Biochemist: A tryptophan sits in a loop of our target, the proteinase inhibitor I42 chagasin domain-containing protein from Methylocystis, and a 126-residue nanobody is modelled against it. Numbering is sequential along each chain, not by an antibody scheme.

Target: MVREMAIAALLLASPALADETLRLRPGASTTLRLSETPSTGYTWRLDTAASAGLDHLQIVDGGHQRGKNLPGAPGQRLWTLRARTPGTATIRFAYQRPWEPDPVETRAVVVEISP

Starting binder: QVQLQESGGGLVQPGSSLRLSCAASGFNFDGFSMHWVRQAPGKGPEWVSIISDDGDTTNYATSVKGRFSISRDNPSKTLYLQMNSLRPEDSAVYYCARLSAIYSDPGYKGGNFDYRGQGTQVTVSS

Modelled complex:
């Protein structure tokens, strides 16, 4: 899907299309785990404006699960994904303090849903 | 089911203090940053404050910094907002919220907040 298609120049997908690609059947679920340290004010959020095809999924924010043993050790943000209908979704997450305009890290997860 | 229930609002004069409470149930409260958001009549929601899941990091909108103090008690699943030196422009319905998503727009927009309660009315009038 590169720019060698001359006729219909669509909004270009980023050069790094996905940090992870998942393949699910409709009705299947999986859990994503994203490392975070929310005591610094940074948390993972779902960037719905930058995402595509989210109507193919149910996404549940499970909150932060703490790491064990060490003060200040990173934990994980849990995201449950359930595939609803065949298609492709691109989920974009942003690691950000909510009062700051820009994320410090992003992640893209492509979910391919087929029977 | 996620429930958030706000209380502690009222009608007060400028310069007064109020303490808002938010009782949370139906989710792992300790795993979420919590927010206060307010909405004045005819305006969109305005983010007020955040506290991290463990309480270590707080921040405030510029309009309330130095006057408001957010806190939480994780054992009782309760979020608080101490509001001092209240002004007429602080009049609004106040909601506690979990963060669901934040859009990366120019400037801070608050993103998608997960409101479940009716809010609590704060009215500051002379």
């Amino acid at each position: 899907m590169v720019r060698e298609m001359a006729i219909a120049a669509l909004l270009l997908a980023s050069p790094a299309l996905a940090d992870e690609t998942l393949r699910l059947r409709p009705g299947a679920s999986t859990t994503l785990r994203l490392s975070e340290t929310p005591s610094t004010g940074y948390t993972w959020r779902l960037d719905t404006a930058a995402s595509a095809g989210l109507d193919h999924l149910q996404i549940v924010d499970g909150g932060h699960q703490r790491g064990k043993n060490l003060p200040g050790a990173p934990g994980q943000r849990l995201w449950t994904l359930r595939a609803r209908t065949p298609g492709t979704a691109t989920i974009r997450f942003a690691y950000q303090r909510p009062w700051e305009p820009d994320p410090v890290e992003t992640r893209a997860v492509v979910v391919e849903i087929s029977p | 089911q996620v429930q958030l229930q706000e209380s502690g609002g009222g009608l007060v004069q400028p310069g007064s203090s109020l303490r808002l409470s938010c009782a949370a149930s139906g989710f792992n409260f300790d795993g979420f940053s919590m927010h206060w958001v307010r909405q004045a009549p005819g305006k969109g929601p305005e983010w007020v404050s955040i506290i991290s899941d463990d309480g270590d990091t707080t921040n405030y909108a510029t309009s309330v910094k130095g006057r408001f103090s957010i806190s939480r008690d994780n054992p009782s699943k309760t979020l608080y907002l101490q509001m001092n030196s209240l002004r007429p422009e602080d009049s609004a319905v106040y909601y506690c919220a979990r963060l669901s998503a934040i859009y990366s727009d120019p400037g801070y927009k608050g993103g998608n907040f997960d409101y479940r309660g009716q809010g609590t009315q704060v009215t500051v009038s002379s």

Structural biologist: All the structures and binding effects here are computed, and none is measured. We compare each binder mutant with the reference, meaning the best design so far.

Biochemist: Binder Asp54, in CDR2, rests against target Ser39. Does D54N undermine what the reference does well?

Structural biologist: No, it is predicted to keep pace, so the reference stays. Asn54 only grazes target Ser39 and Arg66, and the negative charge seems dispensable here.

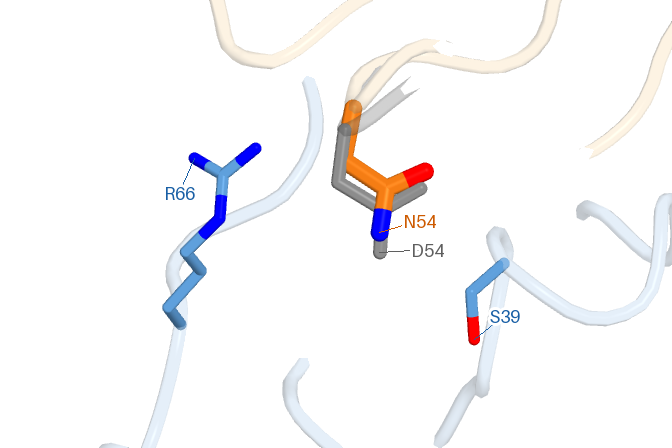
D54N beside target Ser39 and Arg66, with the old side chain gray, the new one orange and target residues blue. Throughout, dashed lines are the polar contacts of just the one model drawn; some don't hold up in repeat predictions, and the text doesn't count them.

Biochemist: Binder Asp30, in CDR1, hydrogen-bonds through its backbone to target Arg66. Is D30E tighter or looser?

Structural biologist: Neither; predicted affinity about matches the reference. Glu30 has no steady contact, and binder Asp53 loses its salt bridge to target Arg66, suggesting that these links contribute little.

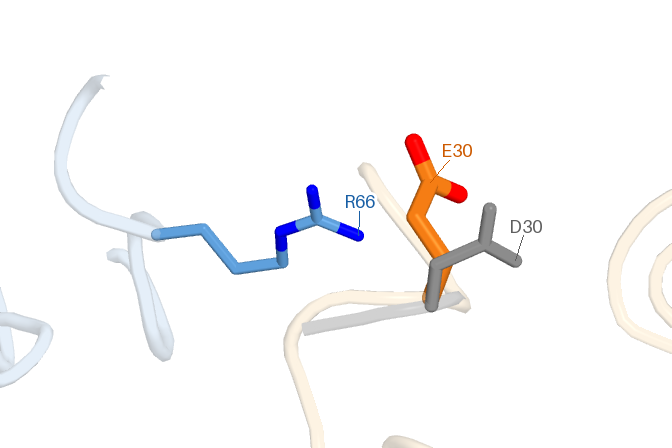
D30E with target Arg66.

Biochemist: Binder Phe32, in CDR1, lies across target Asp61, Gly62 and Gly63, while Tyr108 in CDR3 has no steady contact. If I order F32Y with Y108P, should I expect better or worse binding?

Structural biologist: Worse; predicted binding drops, and no reliable pose emerges. The added hydroxyl may fit poorly against the target strand, or proline may distort CDR3, but I can't separate the two.

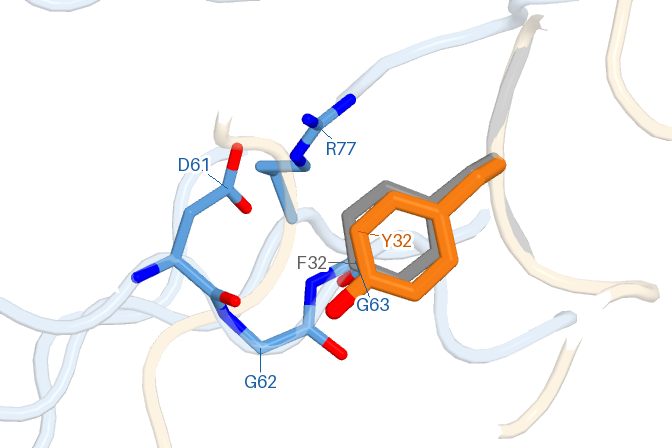
F32Y laid onto the earlier pose, with target Asp61, Gly62, Gly63 and Arg77.

Biochemist: Binder Ser33, in CDR1, has no stable partner, and Asp56 in CDR2 brushes target Ser39. Does S33D with D56L tend to improve or spoil binding?

Structural biologist: It seems to do neither in the prediction. Asp33 skims target Pro38 and Thr43, Leu56 meets target Ser39 and Pro71, and binder Thr57 loses its packing against target Gly41. The gains and losses may cancel.

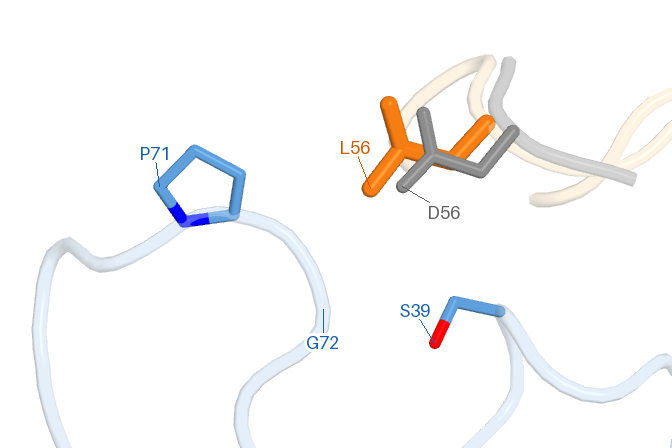
D56L with target Ser39, Pro71 and Gly72.

Biochemist: Binder Ala101, in CDR3, touches target Leu46, and binder Asp56 still brushes target Ser39. Does D56G with A101P undermine the reference?

Structural biologist: No, it builds on it with a large predicted gain and becomes the reference. The pose shifts, and Pro101 sits against target Asp61, their backbones hydrogen-bonded. Binder Asp53 now reaches target His64, binder Thr57 bonds to the backbone of target Gly41, and binder Tyr103 meets target Trp79. Gly56 only grazes target Ser39. Proline may stiffen CDR3 while glycine relaxes CDR2, though the credit belongs to the pair.

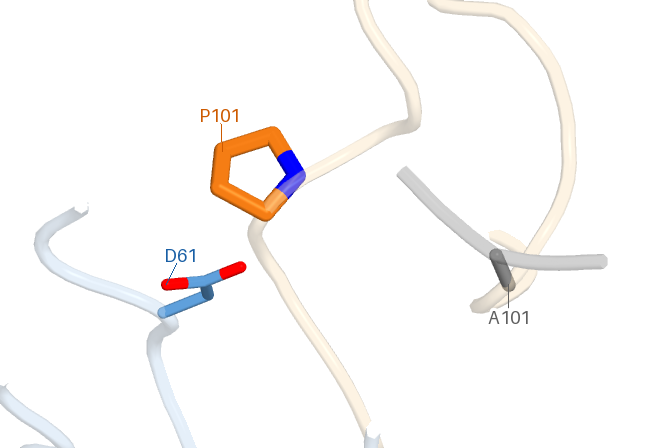
A101P at target Asp61, with the old binder laid onto the new pose.

Biochemist: Binder Asp53, in CDR2, contacts target Pro38 and His64 and forms a salt bridge with target Arg66, but lies near target Glu36. Is D53S tighter or looser?

Structural biologist: Tighter, as modelled, so it is the new reference. Ser53 makes only light contact with target Pro38 and His64, while binder Ser52 settles against that proline. Relieving repulsion from target Glu36 probably outweighs losing the salt bridge.

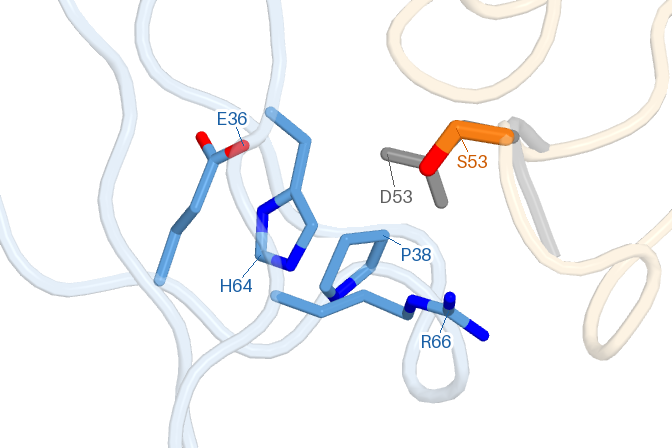
D53S among target Glu36, Pro38, His64 and Arg66.

Biochemist: Binder Phe32 still covers target Asp61 through Gly63. If I order F32K, is binding better or worse?

Structural biologist: Far worse in the prediction. The binder adopts a different pose, with Lys32 salt-bridged to target Asp19 and near the like charge of target Arg107. Glycines leave backbone exposed, and a flat ring probably covers it better than a flexible, charged chain.

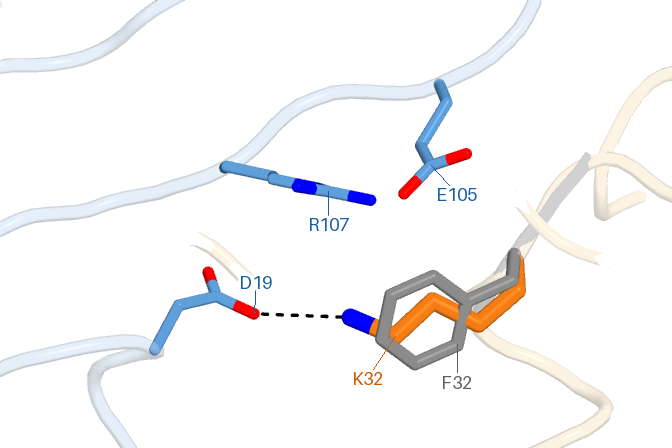
F32K with target Asp19, Glu105 and Arg107, the old binder laid onto the new pose.

Biochemist: Binder Gly56 hardly reaches target Ser39. Does G56N tend to improve or spoil binding?

Structural biologist: It tends to spoil predicted binding, although Asn56 makes fuller contact with target Ser39. The contacts don't explain that; perhaps glycine suits the loop's shape in this pose.

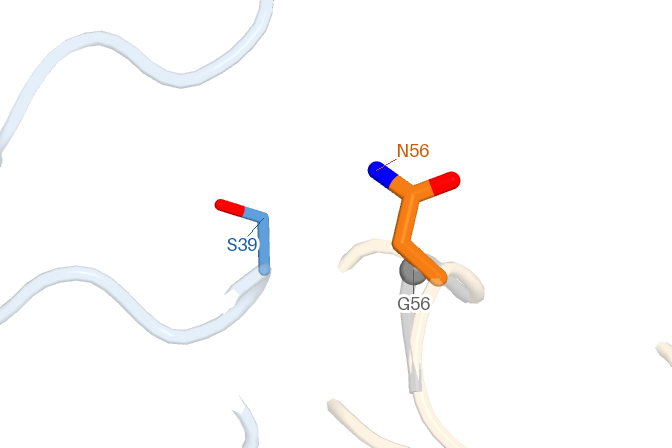
G56N beside target Ser39.

Biochemist: Binder Asn59, in CDR2, leans on the target's loop tryptophan, Trp99. Does N59I undermine the reference?

Structural biologist: Yes, predicted binding falls sharply. Ile59 still touches target Trp99. Binder Asn28 and Ser104 gain hydrogen bonds to target Gly62 and Arg84, respectively, while binder Ser52 leaves target Pro38. That hardly accounts for the drop, though a branched, nonpolar side chain may suit this spot poorly.

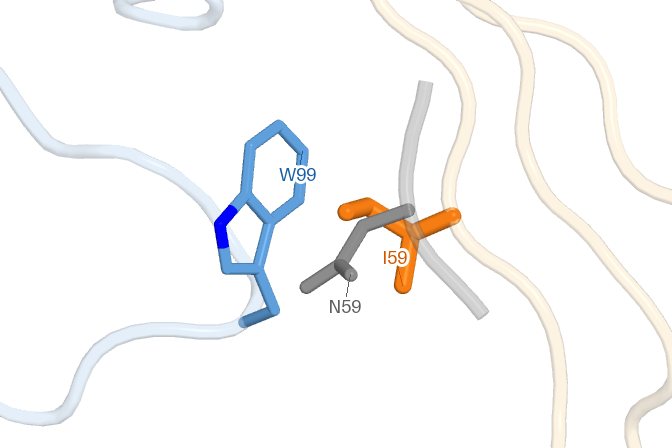
N59I beside target Trp99.

Biochemist: In CDR3, binder Tyr103 nestles among target Leu46, Thr48, Ile59 and Trp79, pairing backbones with that isoleucine. Binder Asp105 skims target Asp55 and Arg84. Is Y103N with D105S tighter or looser?

Structural biologist: Much looser, as computed. The pose changes, with Asn103 forming a backbone hydrogen bond to target Arg33 and Ser105 grazing the same residue. Taking the ring out of a hydrophobic patch is the likely cause, though this pair doesn't isolate it.

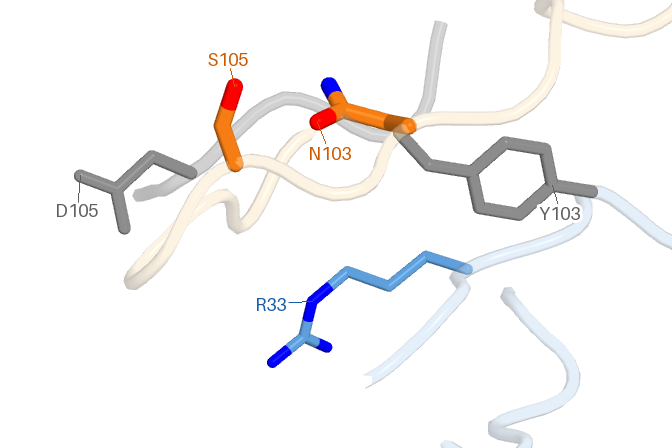
Y103N and D105S with target Arg33, the old binder laid onto the new pose.

Biochemist: Binder Ser53 lightly touches target Pro38 and His64, while binder Asp54 rests on target Ser39 and bonds to its backbone. Would ordering S53Q with D54T get me better or worse binding?

Structural biologist: Far worse, by prediction. Gln53 meets target Pro38 and hydrogen-bonds to target Thr43, while Thr54 stays against target Ser39 without the bond. Binder Asn28 gains its bond to target Gly62, but binder Ser52 loses target Pro38. Crowding in CDR2 or the missing bond could be responsible.

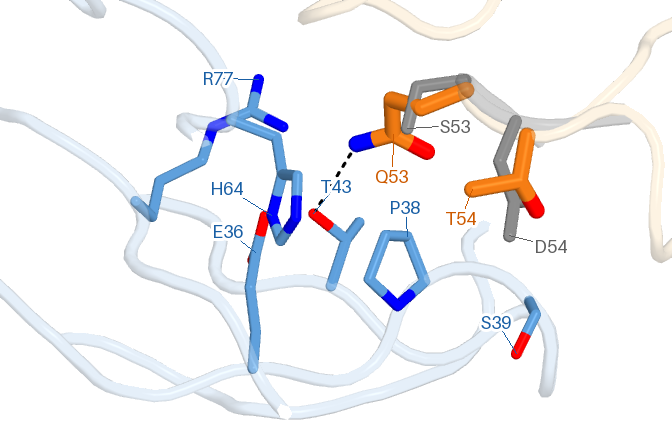
S53Q and D54T with target Glu36, Pro38, Ser39, Thr43, His64 and Arg77.

Biochemist: Binder Gly31, in CDR1, shares a backbone hydrogen bond with target His64. Does G31T tend to improve or spoil binding?

Structural biologist: It is predicted to spoil it badly. Thr31 keeps the bond and adds packing against target His64, so the contacts offer no explanation. The position may need a backbone shape that glycine adopts more easily.

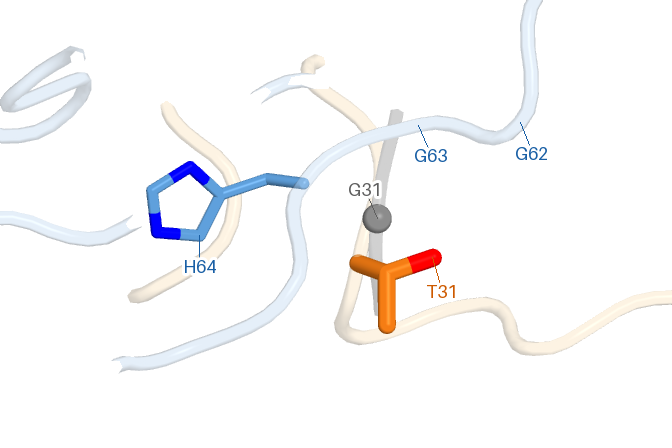
G31T with target Gly62, Gly63 and His64.

Biochemist: Together, binder Gly31 and Phe32 hold the target strand from Asp61 to His64. Does G31P with F32D undermine that?

Structural biologist: Yes, the predicted loss is large, and the binder can't be placed with confidence. Proline lacks a backbone amide hydrogen, and aspartate swaps the ring for a negative charge near target Asp61. Either could disrupt the fit.

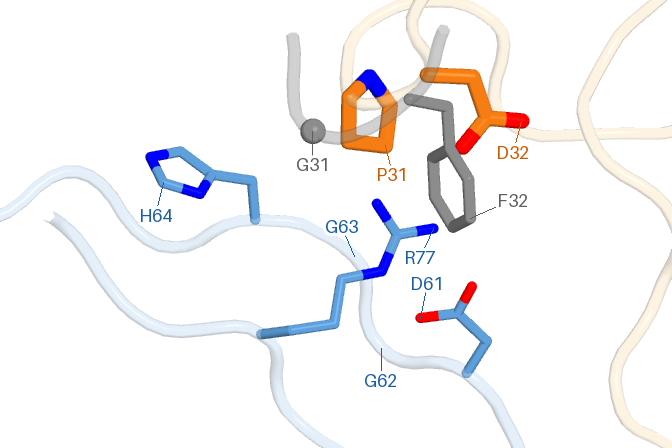
G31P and F32D with target Asp61 through His64 and Arg77.

Biochemist: Binder Asp54 touches and bonds to target Ser39, as binder Pro101 does with target Asp61. Is D54S with P101Y tighter or looser?

Structural biologist: Far looser in the model. Ser54 scarcely reaches target Ser39. Tyr101 keeps the backbone bond and spreads over target Arg45, Leu46 and Trp79, while binder Tyr103 trades target Leu46 and Thr48 for target Leu54. Binder Leu99 gains target Pro98, and binder Ser52 loses target Pro38. The two tyrosines may compete for one patch, though D54S could also contribute.

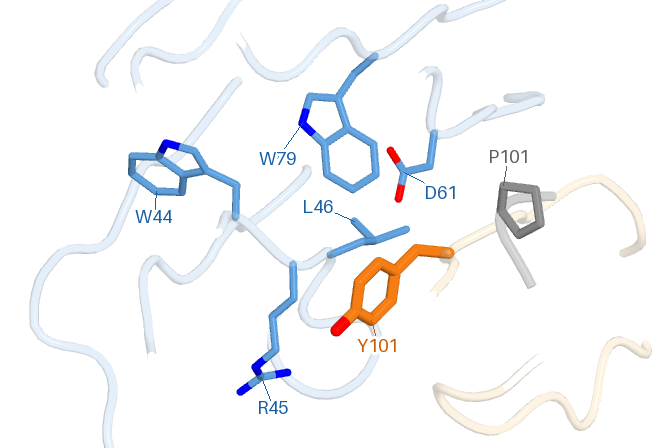
P101Y with target Trp44, Arg45, Leu46, Asp61 and Trp79.

Biochemist: Binder Thr57, in CDR2, bonds to the backbones of target Ser39 and Gly41 and touches target Gly41 and Trp99. Binder Asp105 skims target Asp55 and Arg84. Before I order T57I with D105S, is it better or worse?

Structural biologist: Neither, predicted binding is about the same. Ile57 lies along target Ser39, Thr40, Gly41 and Trp99, and Ser105 has no lasting contact. Again binder Asn28 gains target Gly62 as binder Ser52 loses target Pro38. Broader packing may offset the lost hydrogen bonds.

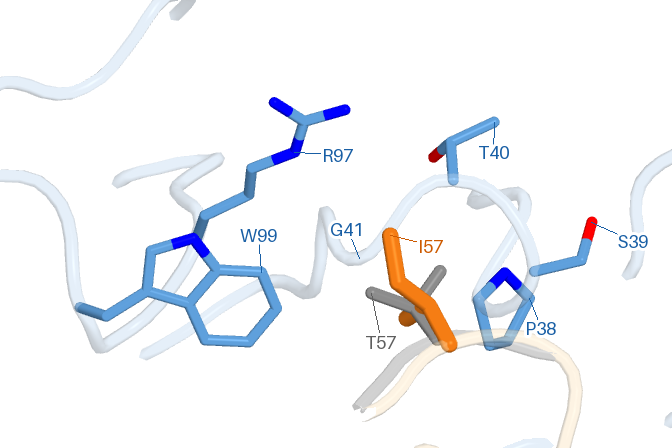
T57I with target Pro38 through Gly41, Arg97 and Trp99.

Biochemist: Binder Asn59 leans on target Trp99, and binder Tyr108 has no stable partner. Does N59H with Y108S tend to improve or spoil binding?

Structural biologist: It tends to improve predicted binding, and both substitutions enter the reference. His59 stays against target Trp99, Ser108 has no steady contact either, and binder Asn28 bonds to the backbone of target Gly62. A flat, polar ring may suit the tryptophan, but an indirect effect of Y108S remains possible.

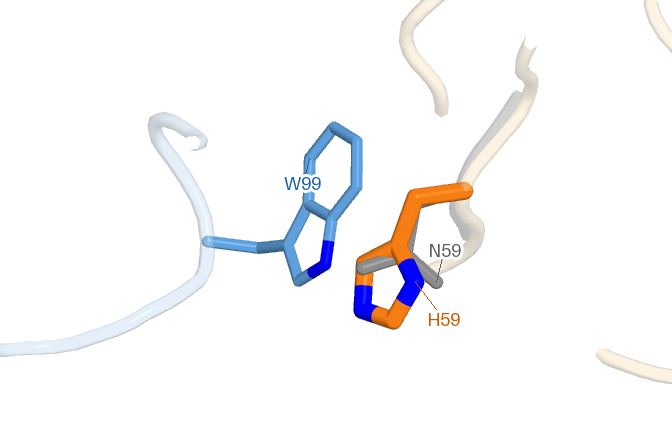
N59H beside target Trp99.

Biochemist: Binder Tyr103 now contacts target Leu46, Ile59 and Trp79, still pairing backbones with the isoleucine. Does Y103W undermine that?

Structural biologist: Yes, severely, in the prediction. Trp103 only brushes target Ile59, and binder Pro101 loses its backbone bond to target Asp61. The larger ring probably fails to fit and lifts CDR3 off the strand.

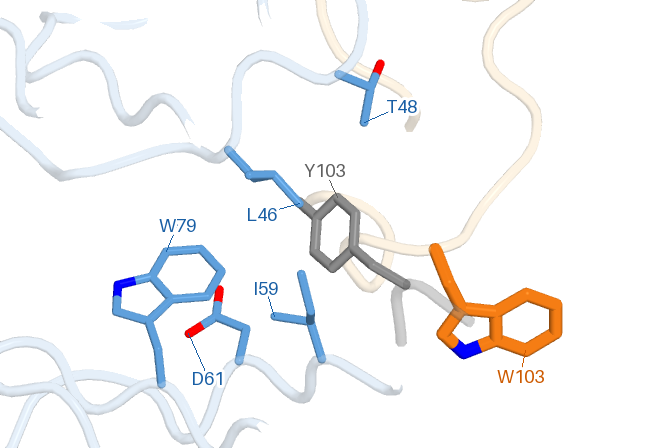
Y103W with target Leu46, Thr48, Ile59, Asp61 and Trp79.

Biochemist: With binder Tyr103 in that same patch and binder Gly56 grazing target Ser39, is G56K with Y103A tighter or looser?

Structural biologist: Much looser, as predicted. Lys56 rests on target Ser39, and Ala103 just reaches target Thr48. Binder Ser52 leaves target Pro38, and binder Thr57 loses its bond to target Gly41. Alanine probably leaves the patch unfilled, and replacing the glycine may add to the cost.

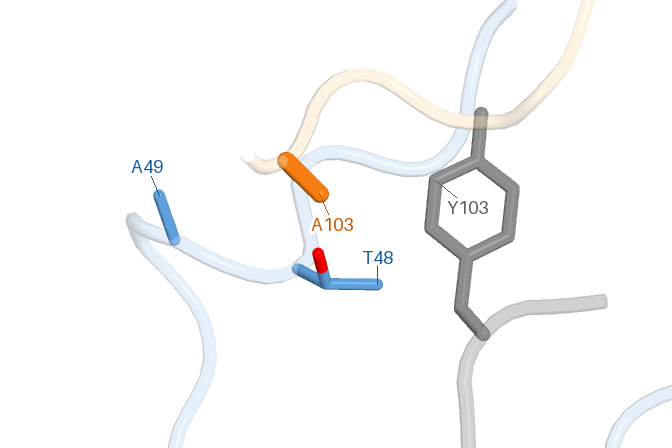
Y103A with target Thr48 and Ala49, the old binder laid onto the new pose.

Biochemist: Which design ranks best overall?

Structural biologist: The one carrying D53S, D56G, N59H, A101P and Y108S. It is predicted to bind far better than the start, with a confidently modelled interface.

Its sequence: QVQLQESGGGLVQPGSSLRLSCAASGFNFDGFSMHWVRQAPGKGPEWVSIISSDGGTTHYATSVKGRFSISRDNPSKTLYLQMNSLRPEDSAVYYCARLSPIYSDPGSKGGNFDYRGQGTQVTVSS

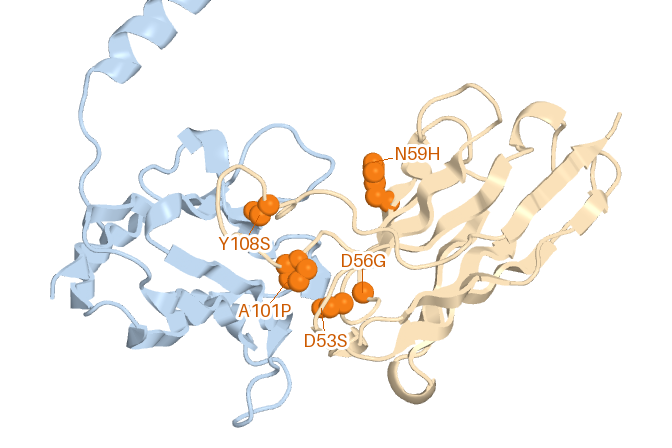
The whole final complex, with the target pale blue, the binder pale orange and side chains that differ from the start as orange spheres.

Biochemist: What does this target want from a binder?

Structural biologist: The predictions favor backbone pairing along the target strand from Ile59 to His64, supplied by binder Tyr103, Pro101 and Gly31. They also favor rings of matching size, with binder Phe32 over the strand's glycines and binder Tyr103 among target Leu46, Ile59 and Trp79.

In CDR2, they favor a small, neutral residue at 53 near target Glu36, glycine at 56, and a flat, polar side chain at 59 against target Trp99, which binder Ile50 also touches. Binder position 57 appears to accept threonine or isoleucine, and 54 tolerates asparagine, at least in the starting design.

They argue against charge at binder position 32, extra bulk at 31, 53 or 101, isoleucine at 59, and either shrinking or enlarging Tyr103, though some of that evidence comes from paired substitutions. Added contacts alone often fail to improve predicted binding here, and preserving the fit of the loops appears to matter more.